# Shaping a nanobody against a Flavobacterium RidA protein

The target is a RidA family protein from Flavobacterium sp., and the binder is a nanobody (VHH). All structures and binding effects described here come from computation rather than measurement.

Target sequence: MSNRKFITTGVNIPKTSAPISQAVVAGNYCHISGQISVDSEGKFIDGTIEEQTELAFNNLLAVLKKTGFSINEIVFIDIAFTNLKDLEFVNPYFDSLFEVARKPARTIYQAAALPAGAKIKVMAIAIKDNI

Starting nanobody: EVQLVESGGGLVQAGGSLRLSCAASGRSISRYFMGWFRQAPGKERTFVARIIVTVGWTYYADSVKGRFTISRDNAKNTVYLQMNSLKPEDTAIYYCAAKSFFSRSRGYEYWGQGTQVTVSS

This is the structural model for those sequences.
């Protein structure tokens, strides 16, 4: 009795050799795997915090689009940094990404390291609106 | 930095359609949140639609959902607003706007001069 959908491929979804799904949809819940600054072939693209943030979030939103959930249905975002001072550069982007009345819950932390030496990694949980 | 020029406005009967264009120069539209706003006579400028160009995510004011469509053509560096089922309430000056992804500004930073849309009964 599996009511789950596993998203591994799709248009603009980064390829990965990691043993994961890019997203799992379970009922009206959607969990999106952590995204870093990689291109569509899964190659890490180094750069400034702004450049890495843009690509990591583009990857997150591309995966979300494949799931059929909308950006307004994101309820939780986890952001890991390797340097917490980078939060001040990311907050304006984050603020602009979501509608004022539907900004998600969020946790922020500094990790000792992130895959490929990334400066930022982002994941999301979305819940389908049923009203 | 980026310059925006709207076109495609005009007079149209209620129930009709218009397509607005926003031609950008100086910078790629892929570097911005791109949006359309409108200002009716004597009213505040209000949000209509926006798009995150690279991923194609679109956002609409409730008053235009299902009737208006924002889109882009990266090769022409142009954003469009297709307006269908137009109502007299849609009469306004329509502005194209751009906001840099990492700007600390609360509002949009770059604006076109606007194009008039008039919907007659």
């Amino acid at each position: 009795m599996s009511n789950r959908k596993f998203i591994t491929t799709g248009v603009n979804i980064p390829k990965t050799s990691a043993p994961i799904s890019q997203a799992v949809v379970a009922g009206n819940y959607c969990h999106i795997s952590g995204q870093i600054s990689v291109d569509s072939e899964g190659k890490f693209i180094d750069g400034t915090i702004e450049e890495q943030t843009e690509l990591a979030f583009n990857n997150l939103l591309a995966v979300l689009k494949k799931t059929g959930f909308s950006i307004n249905e994101i309820v939780f975002i986890d952001i890991a940094f390797t340097n917490l001072k980078d939060l001040e550069f990311v907050n304006p982007y984050f603020d602009s990404l979501f509608e004022v009345a539907r900004k998600p819950a969020r946790t922020i932390y500094q990790a000792a390291a992130l895959p490929a030496g990334a400066k930022i990694k982002v994941m999301a949980i979305a819940i389908k609106d049923n009203i | 930095e980026v310059q925006l020029v709207e076109s495609g406005g005009g007079l149209v009967q209620a129930g009709g359609s218009l397509r607005l264009s926003c031609a950008a120069s100086g910078r790629s539209i892929s570097r911005y949140f791109m949006g359309w706003f409108r200002q009716a006579p004597g009213k505040e400028r209000t949000f209509v639609a926006r798009i995150i160009v690279t991923v194609g995510w679109t956002y609409y004011a409730d008053s235009v959902k299902g009737r208006f469509t924002i889109s882009r053509d990266n090769a022409k560096n142009t954003v469009y607003l297709q307006m269908n089922s137009l109502k007299p309430e849609d009469t306004a000056i329509y502005y194209c706007a751009a906001k840099s992804f990492f700007s600390r500004s609360r509002g949009y930073e770059y604006w076109g001069q606007g194009t008039q849309v008039t919907v007659s009964s």

Numbering is sequential along each chain, with no antibody scheme applied. The site spans helical stretches of the target around E50–K65 and E88–L97, along with neighbouring residues such as S70, I71 and E99. It mixes acidic side chains with hydrophobic ones, including L61 and Y93.

Each round makes substitutions in the parent, the best nanobody so far, and compares the result with it.

## Round 1: V55→L and Y59→R

Problem: Do V55→L and Y59→R compromise binding relative to the parent?

Solution: Yes, severely, according to the prediction. In the parent's CDR2, V55 rests against target N58 and L61, and its backbone hydrogen-bonds to target K65. Binder Y59 covers target I71 and hydrogen-bonds to the backbone of L97. The variant cannot be placed reliably. Leucine may crowd its spot, or arginine may replace the ring poorly; the pair cannot tell us which. The parent stays.

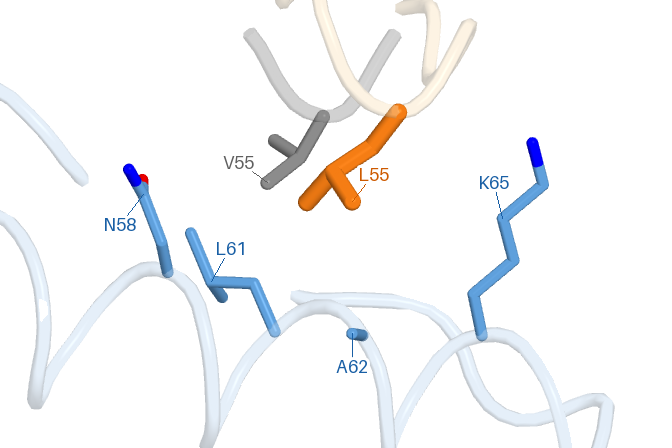
V55→L beside target N58, L61, A62 and K65, with the old side chain gray, the new one orange and target residues blue. Here and below, any dashes link polar atoms that lie close in one sampled model; the text counts only contacts that most of the models share.

## Round 2: F102→Y

Problem: Should we worry that F102→Y might wreck binding?

Solution: Yes, binding is predicted to worsen sharply. F102, in the binder's CDR3, nestles among target E50, T53, E54 and Y93. Tyrosine adds only a hydroxyl, yet no dependable pose emerges. Perhaps the ring's tip has no room for it, or no partner to repay its loss of water. We keep the parent.

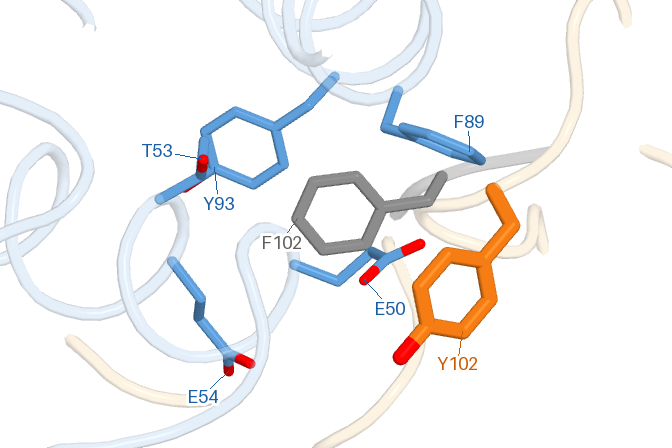
F102→Y among target E50, T53, E54, F89 and Y93.

## Round 3: F33→Y and Y59→S

Problem: Can you tell whether F33→Y with Y59→S damages the interface?

Solution: Yes, predicted binding suffers greatly. The binder's CDR1 residue F33 lies against target Y93, S96 and L97, while its Y59 meets target I71 and L97. The variant has no trustworthy placement. A hydroxyl on a largely nonpolar contact could be costly, as could shrinking a ring to serine. Neither substitution is kept.

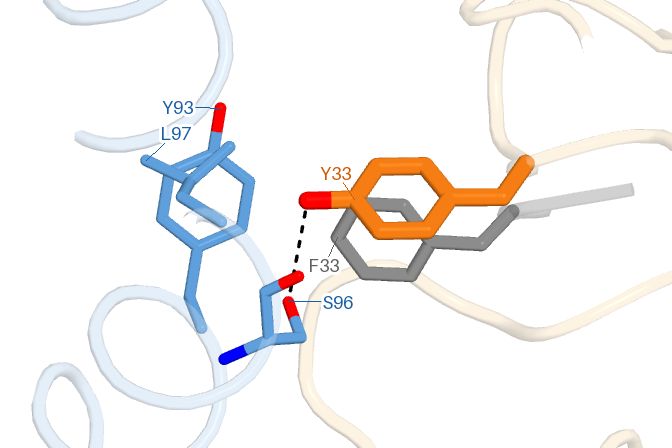
F33→Y near target Y93, S96 and L97.

## Round 4: F102→I

Problem: Would you expect F102→I to destabilise the complex?

Solution: Yes, the modelled complex is strongly destabilised, and its arrangement becomes uncertain. Isoleucine is hydrophobic, but it is shorter and branched, so it probably cannot span the surface from target E50 to Y93 as the flat ring does. The parent stands.

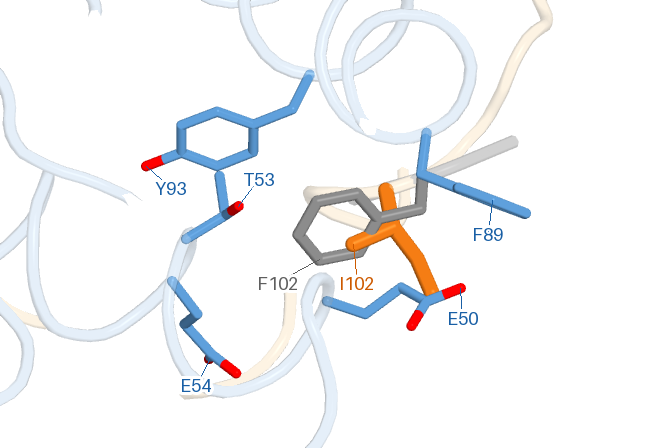
F102→I beside target E50, T53, E54 and Y93.

## Round 5: W57→Y and K99→S

Problem: Is weaker binding predicted with W57→Y and K99→S?

Solution: Yes, far weaker binding is predicted. The binder's CDR2 residue W57 lies across target L61, L64, K65 and S70 and hydrogen-bonds to the L61 backbone. Its CDR3 residue K99 hydrogen-bonds to target S96. Tyrosine changes the ring's shape and polarity, and serine has little of lysine's reach. With no reliable pose, we cannot divide the blame, and both are dropped.

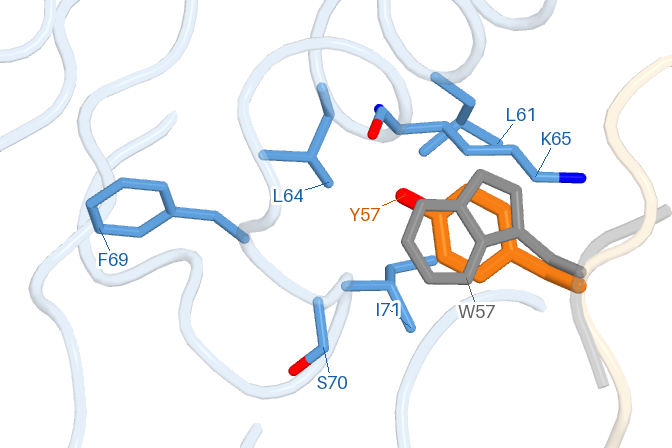
W57→Y near target L61, L64, K65, S70 and I71.

## Round 6: Y32→F and S100→G

Problem: How do Y32→F and S100→G affect binding?

Solution: Neutral, in the prediction: the variant fares about the same. Neither binder position, 32 in CDR1 or 100 in CDR3, touches the target consistently before or after. That may explain why trimming them matters little. The parent is retained.

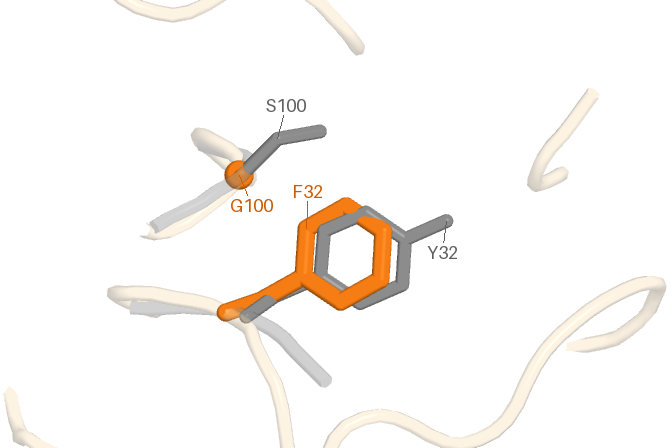
Y32→F and S100→G, with no target residue close enough to draw.

## Round 7: F102→R

Problem: Does F102→R compromise binding relative to the parent?

Solution: Yes, heavily, in the model. Target E50 and E54 might look like partners for arginine, but no convincing complex forms. The phenyl ring probably uses the nonpolar stems of those glutamates, together with target T53 and Y93, and a flexible charged chain is a poor stand-in. The parent stays.

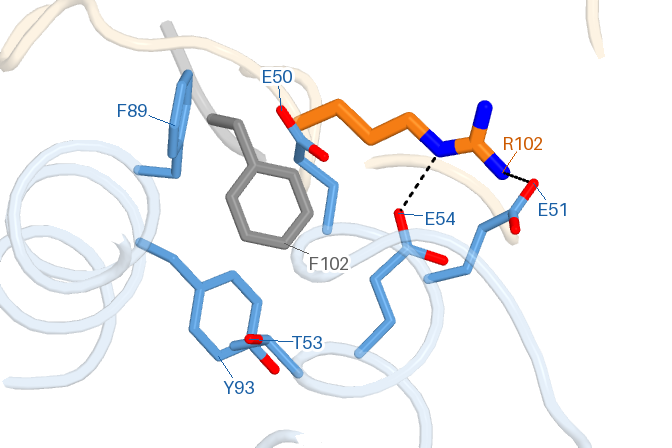
F102→R among target E50, E51, T53, E54 and Y93.

## Round 8: F33→R and F102→W

Problem: Is there reason to fear that F33→R and F102→W will wreck binding?

Solution: Yes, binding is predicted to fall steeply. Both original rings touch target Y93. Arginine brings charge to the binder position that also meets target L97, while tryptophan adds bulk to the one facing target T53 and E54. Either could explain why the pose is unresolved. Neither goes forward.

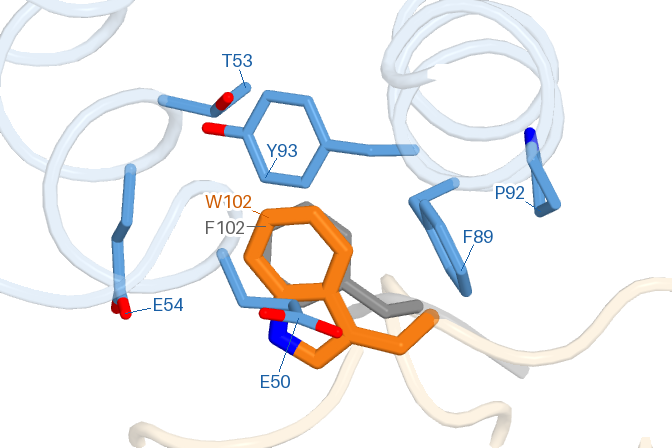
F102→W near target T53, E54, F89, P92 and Y93.

## Round 9: R31→K and R104→L

Problem: Would you say that R31→K with R104→L damages the interface?

Solution: Yes, computed binding suffers badly. Binder R31, in CDR1, forms a salt bridge with target E54, and binder R104, in CDR3, forms one with target E88. Lysine keeps the charge with different geometry, whereas leucine removes it. No credible pose remains to show which matters, so we keep the parent.

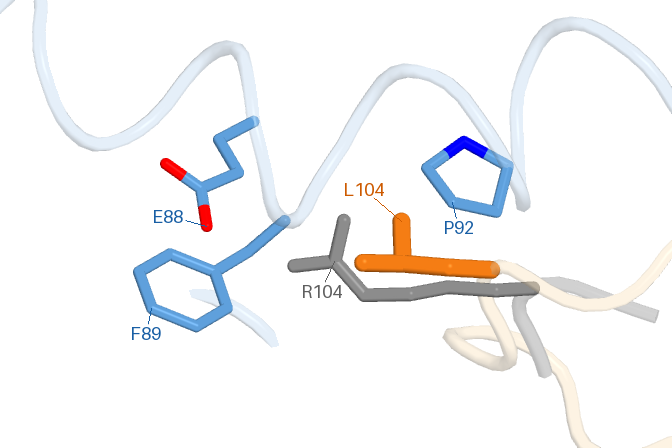
R104→L near target E88, F89 and P92.

## Round 10: F101→V

Problem: Would you expect F101→V to destabilise the complex?

Solution: Yes, the complex is predicted to be less stable. In the binder's CDR3, F101 leans against target E54 and Y93. Valine still reaches Y93 but loses E54, which suggests it is too short. The parent stands.

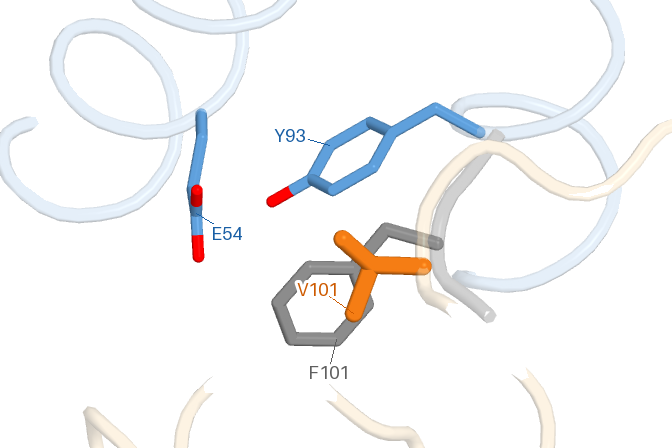
F101→V beside target E54 and Y93.

## Round 11: R50→Q and R104→G

Problem: Is the R50→Q, R104→G variant predicted to bind less well than the parent?

Solution: Yes, weaker binding is predicted. The binder's CDR2 residue R50 hydrogen-bonds to the backbone of target S96 and L97, at a helix end where exposed carbonyls generally welcome positive charge. Glutamine is shorter and neutral, and glycine cannot replace binder R104's salt bridge to target E88. The pose is uncertain and the effects are inseparable. Both substitutions are discarded.

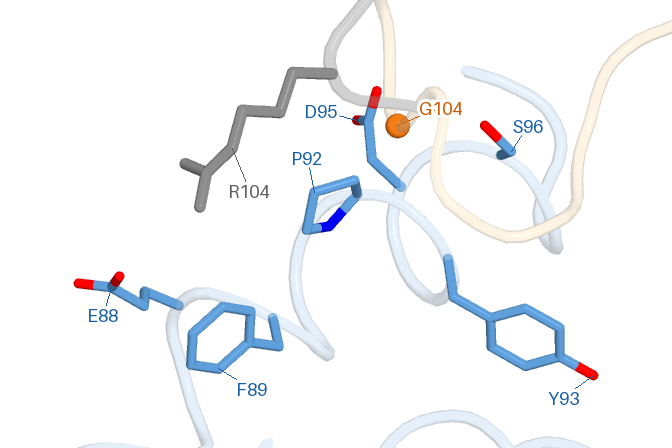
A superposition showing R104→G near target E88, F89, P92 and Y93.

## Round 12: F102→M

Problem: What, does F102→M do to binding?

Solution: Negative, and strongly so in the prediction. Methionine is hydrophobic and adaptable, yet it gives no settled pose. Together with the earlier replacements, this suggests that the patch around target T53, E54 and Y93 wants the particular size and flatness of a phenyl ring. The parent stays.

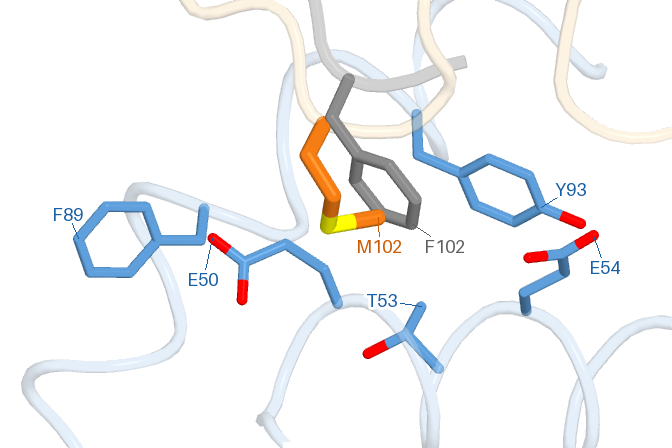
F102→M among target E50, T53, E54 and Y93.

## Round 13: F101→L and R104→K

Problem: Do F101→L and R104→K compromise binding relative to the parent?

Solution: No, they are a predicted improvement. Binder L101 keeps contact with target Y93 and with E54, which valine lost, so reach seems to count more than aromaticity here. Binder K104 gives up the salt bridge to target E88 and settles against target P92, showing that this bridge is dispensable in the model. Neither substitution can claim the gain alone. The variant becomes the parent.

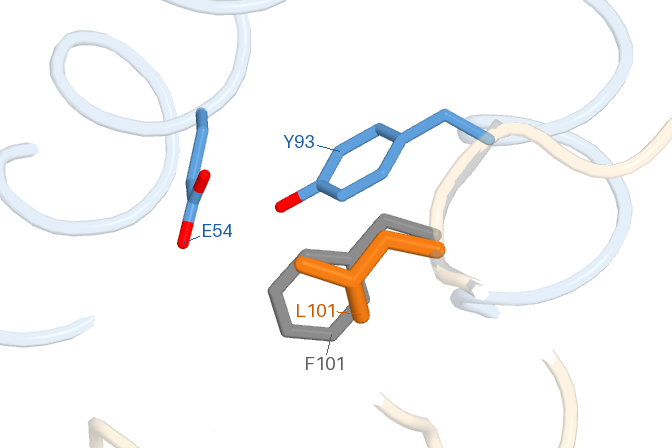
F101→L beside target E54 and Y93.

## Round 14: K99→A

Problem: Should we worry that K99→A might wreck binding?

Solution: Yes, binding is predicted to worsen greatly. Alanine loses the hydrogen bond to target S96 and makes no lasting contact. Binder R106 gains a salt bridge and a backbone hydrogen bond with target D95, but also approaches the like-charged target K103. These new contacts apparently fail to compensate. Serine's similarly short reach may have contributed in round 5. The parent keeps K99.

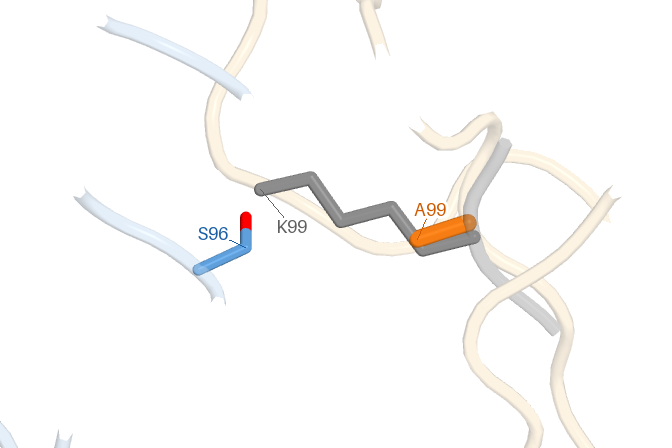
K99→A near target S96.

## Round 15: Y59→W and F102→K

Problem: Can you tell whether Y59→W with F102→K damages the interface?

Solution: Yes, modelled binding suffers severely, leaving no reliable pose. Binder Y59 touches target I71 and E99, and tryptophan lacks its hydroxyl, the likely link to the target's L97 backbone. Lysine removes the binder's ring from target E54 and Y93. Since every lone replacement of F102 has fared badly, this round says little about tryptophan. The parent stands.

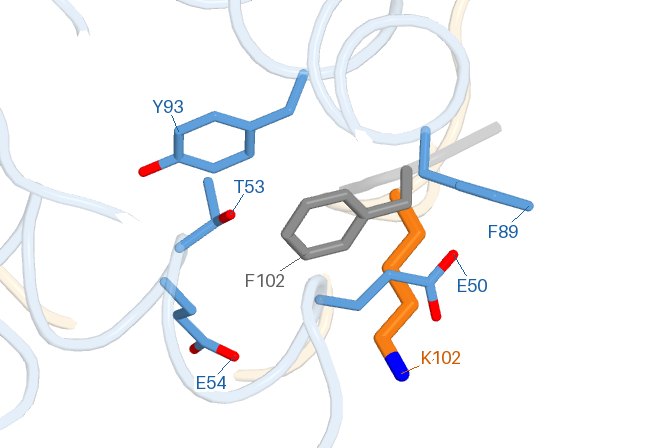
A superposition showing F102→K among target E50, T53, E54 and Y93.

## Round 16: I52→V and W57→F

Problem: Would you expect I52→V and W57→F to destabilise the complex?

Solution: No, the complex is predicted to be stabilised. Binder F57 still covers target L61, L64, K65, S70 and I71, though tryptophan's hydrogen bond to the L61 backbone is gone. Nearby in CDR2, binder I52 grazes target L61, I71 and L97, and valine brushes only L61 and L97. The smaller pair may fit more comfortably, but the contacts do not explain the gain. Both pass into the new parent.

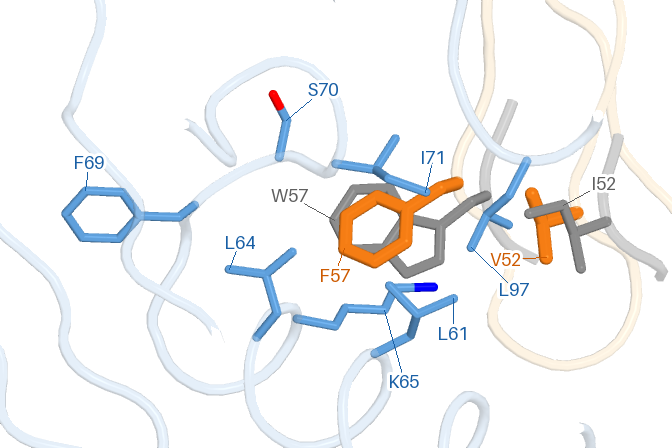
W57→F and I52→V near target L61, L64, K65, I71 and L97.

## Round 17: V53→G

Problem: Is the V53→G variant predicted to bind less well than the parent?

Solution: No, better binding is predicted. Binder V53, in CDR2, has no consistent target contact, whereas glycine lightly touches target N58 and L61. Binder T54 now rests against target N58 and hydrogen-bonds to it through its backbone instead of its side chain. Binder R50 trades its bond to the target's L97 backbone for one to that of F98. Glycine's small size and flexibility may let the loop settle closer. The substitution is kept.

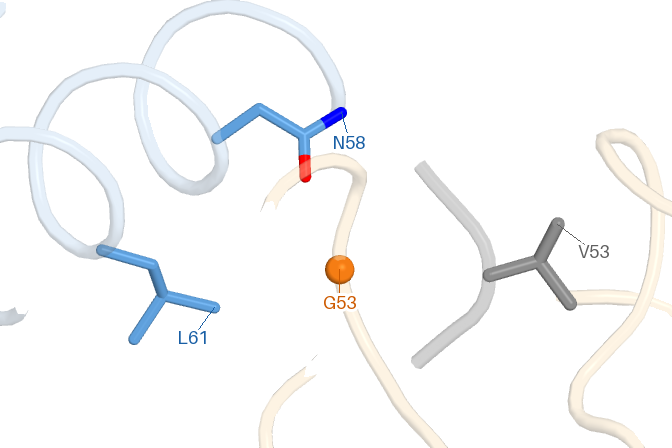
A superposition showing V53→G near target N58 and L61.

## What this target wants from a binder

The best design is the round 17 variant, carrying I52→V, V53→G, W57→F, F101→L and R104→K. It is predicted to bind far better than the start, with a confidently modelled interface.

Final nanobody: EVQLVESGGGLVQAGGSLRLSCAASGRSISRYFMGWFRQAPGKERTFVARIVGTVGFTYYADSVKGRFTISRDNAKNTVYLQMNSLKPEDTAIYYCAAKSLFSKSRGYEYWGQGTQVTVSS

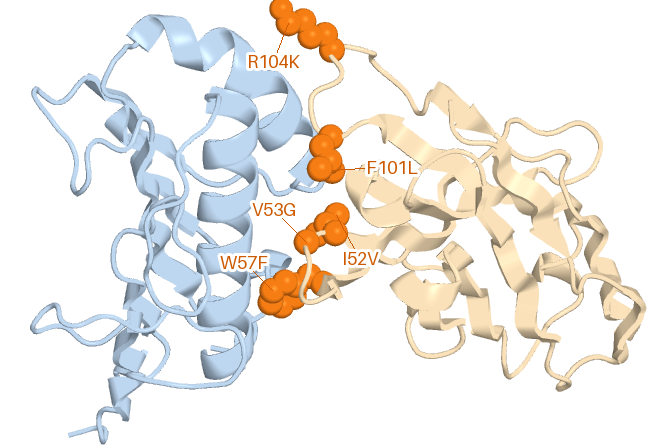
The whole final complex, with the target pale blue, the binder pale orange and the side chains that differ from the start as orange spheres.

In the binder's CDR3, the predictions favor phenylalanine at 102, against target E50, T53, E54 and Y93. They favor lysine at 99 to reach target S96, and a hydrophobic side chain at 101 long enough to touch both target E54 and Y93. Leucine serves there, accompanied by binder K104 against target P92.

In CDR2, they favor glycine at 53 and, as a pair, valine at 52 with phenylalanine at 57, whose ring covers the target surface from L61 to I71. Binder T54 meets target N58, V55 meets target L61, A62 and K65, and R50 and Y59 hydrogen-bond to the target backbone from S96 to F98. In CDR1, R31 pairs with target E54, and F33 lies against target Y93, S96 and L97. Keeping these last residues is prudent, but T54 is untested and the others change only in pairs, so their individual importance is uncertain.

The predictions argue against shortening binder positions 99 and 101 as far as alanine and valine, and against replacing F102, whether with a close relative like tyrosine or with a positive charge beside the target's glutamates.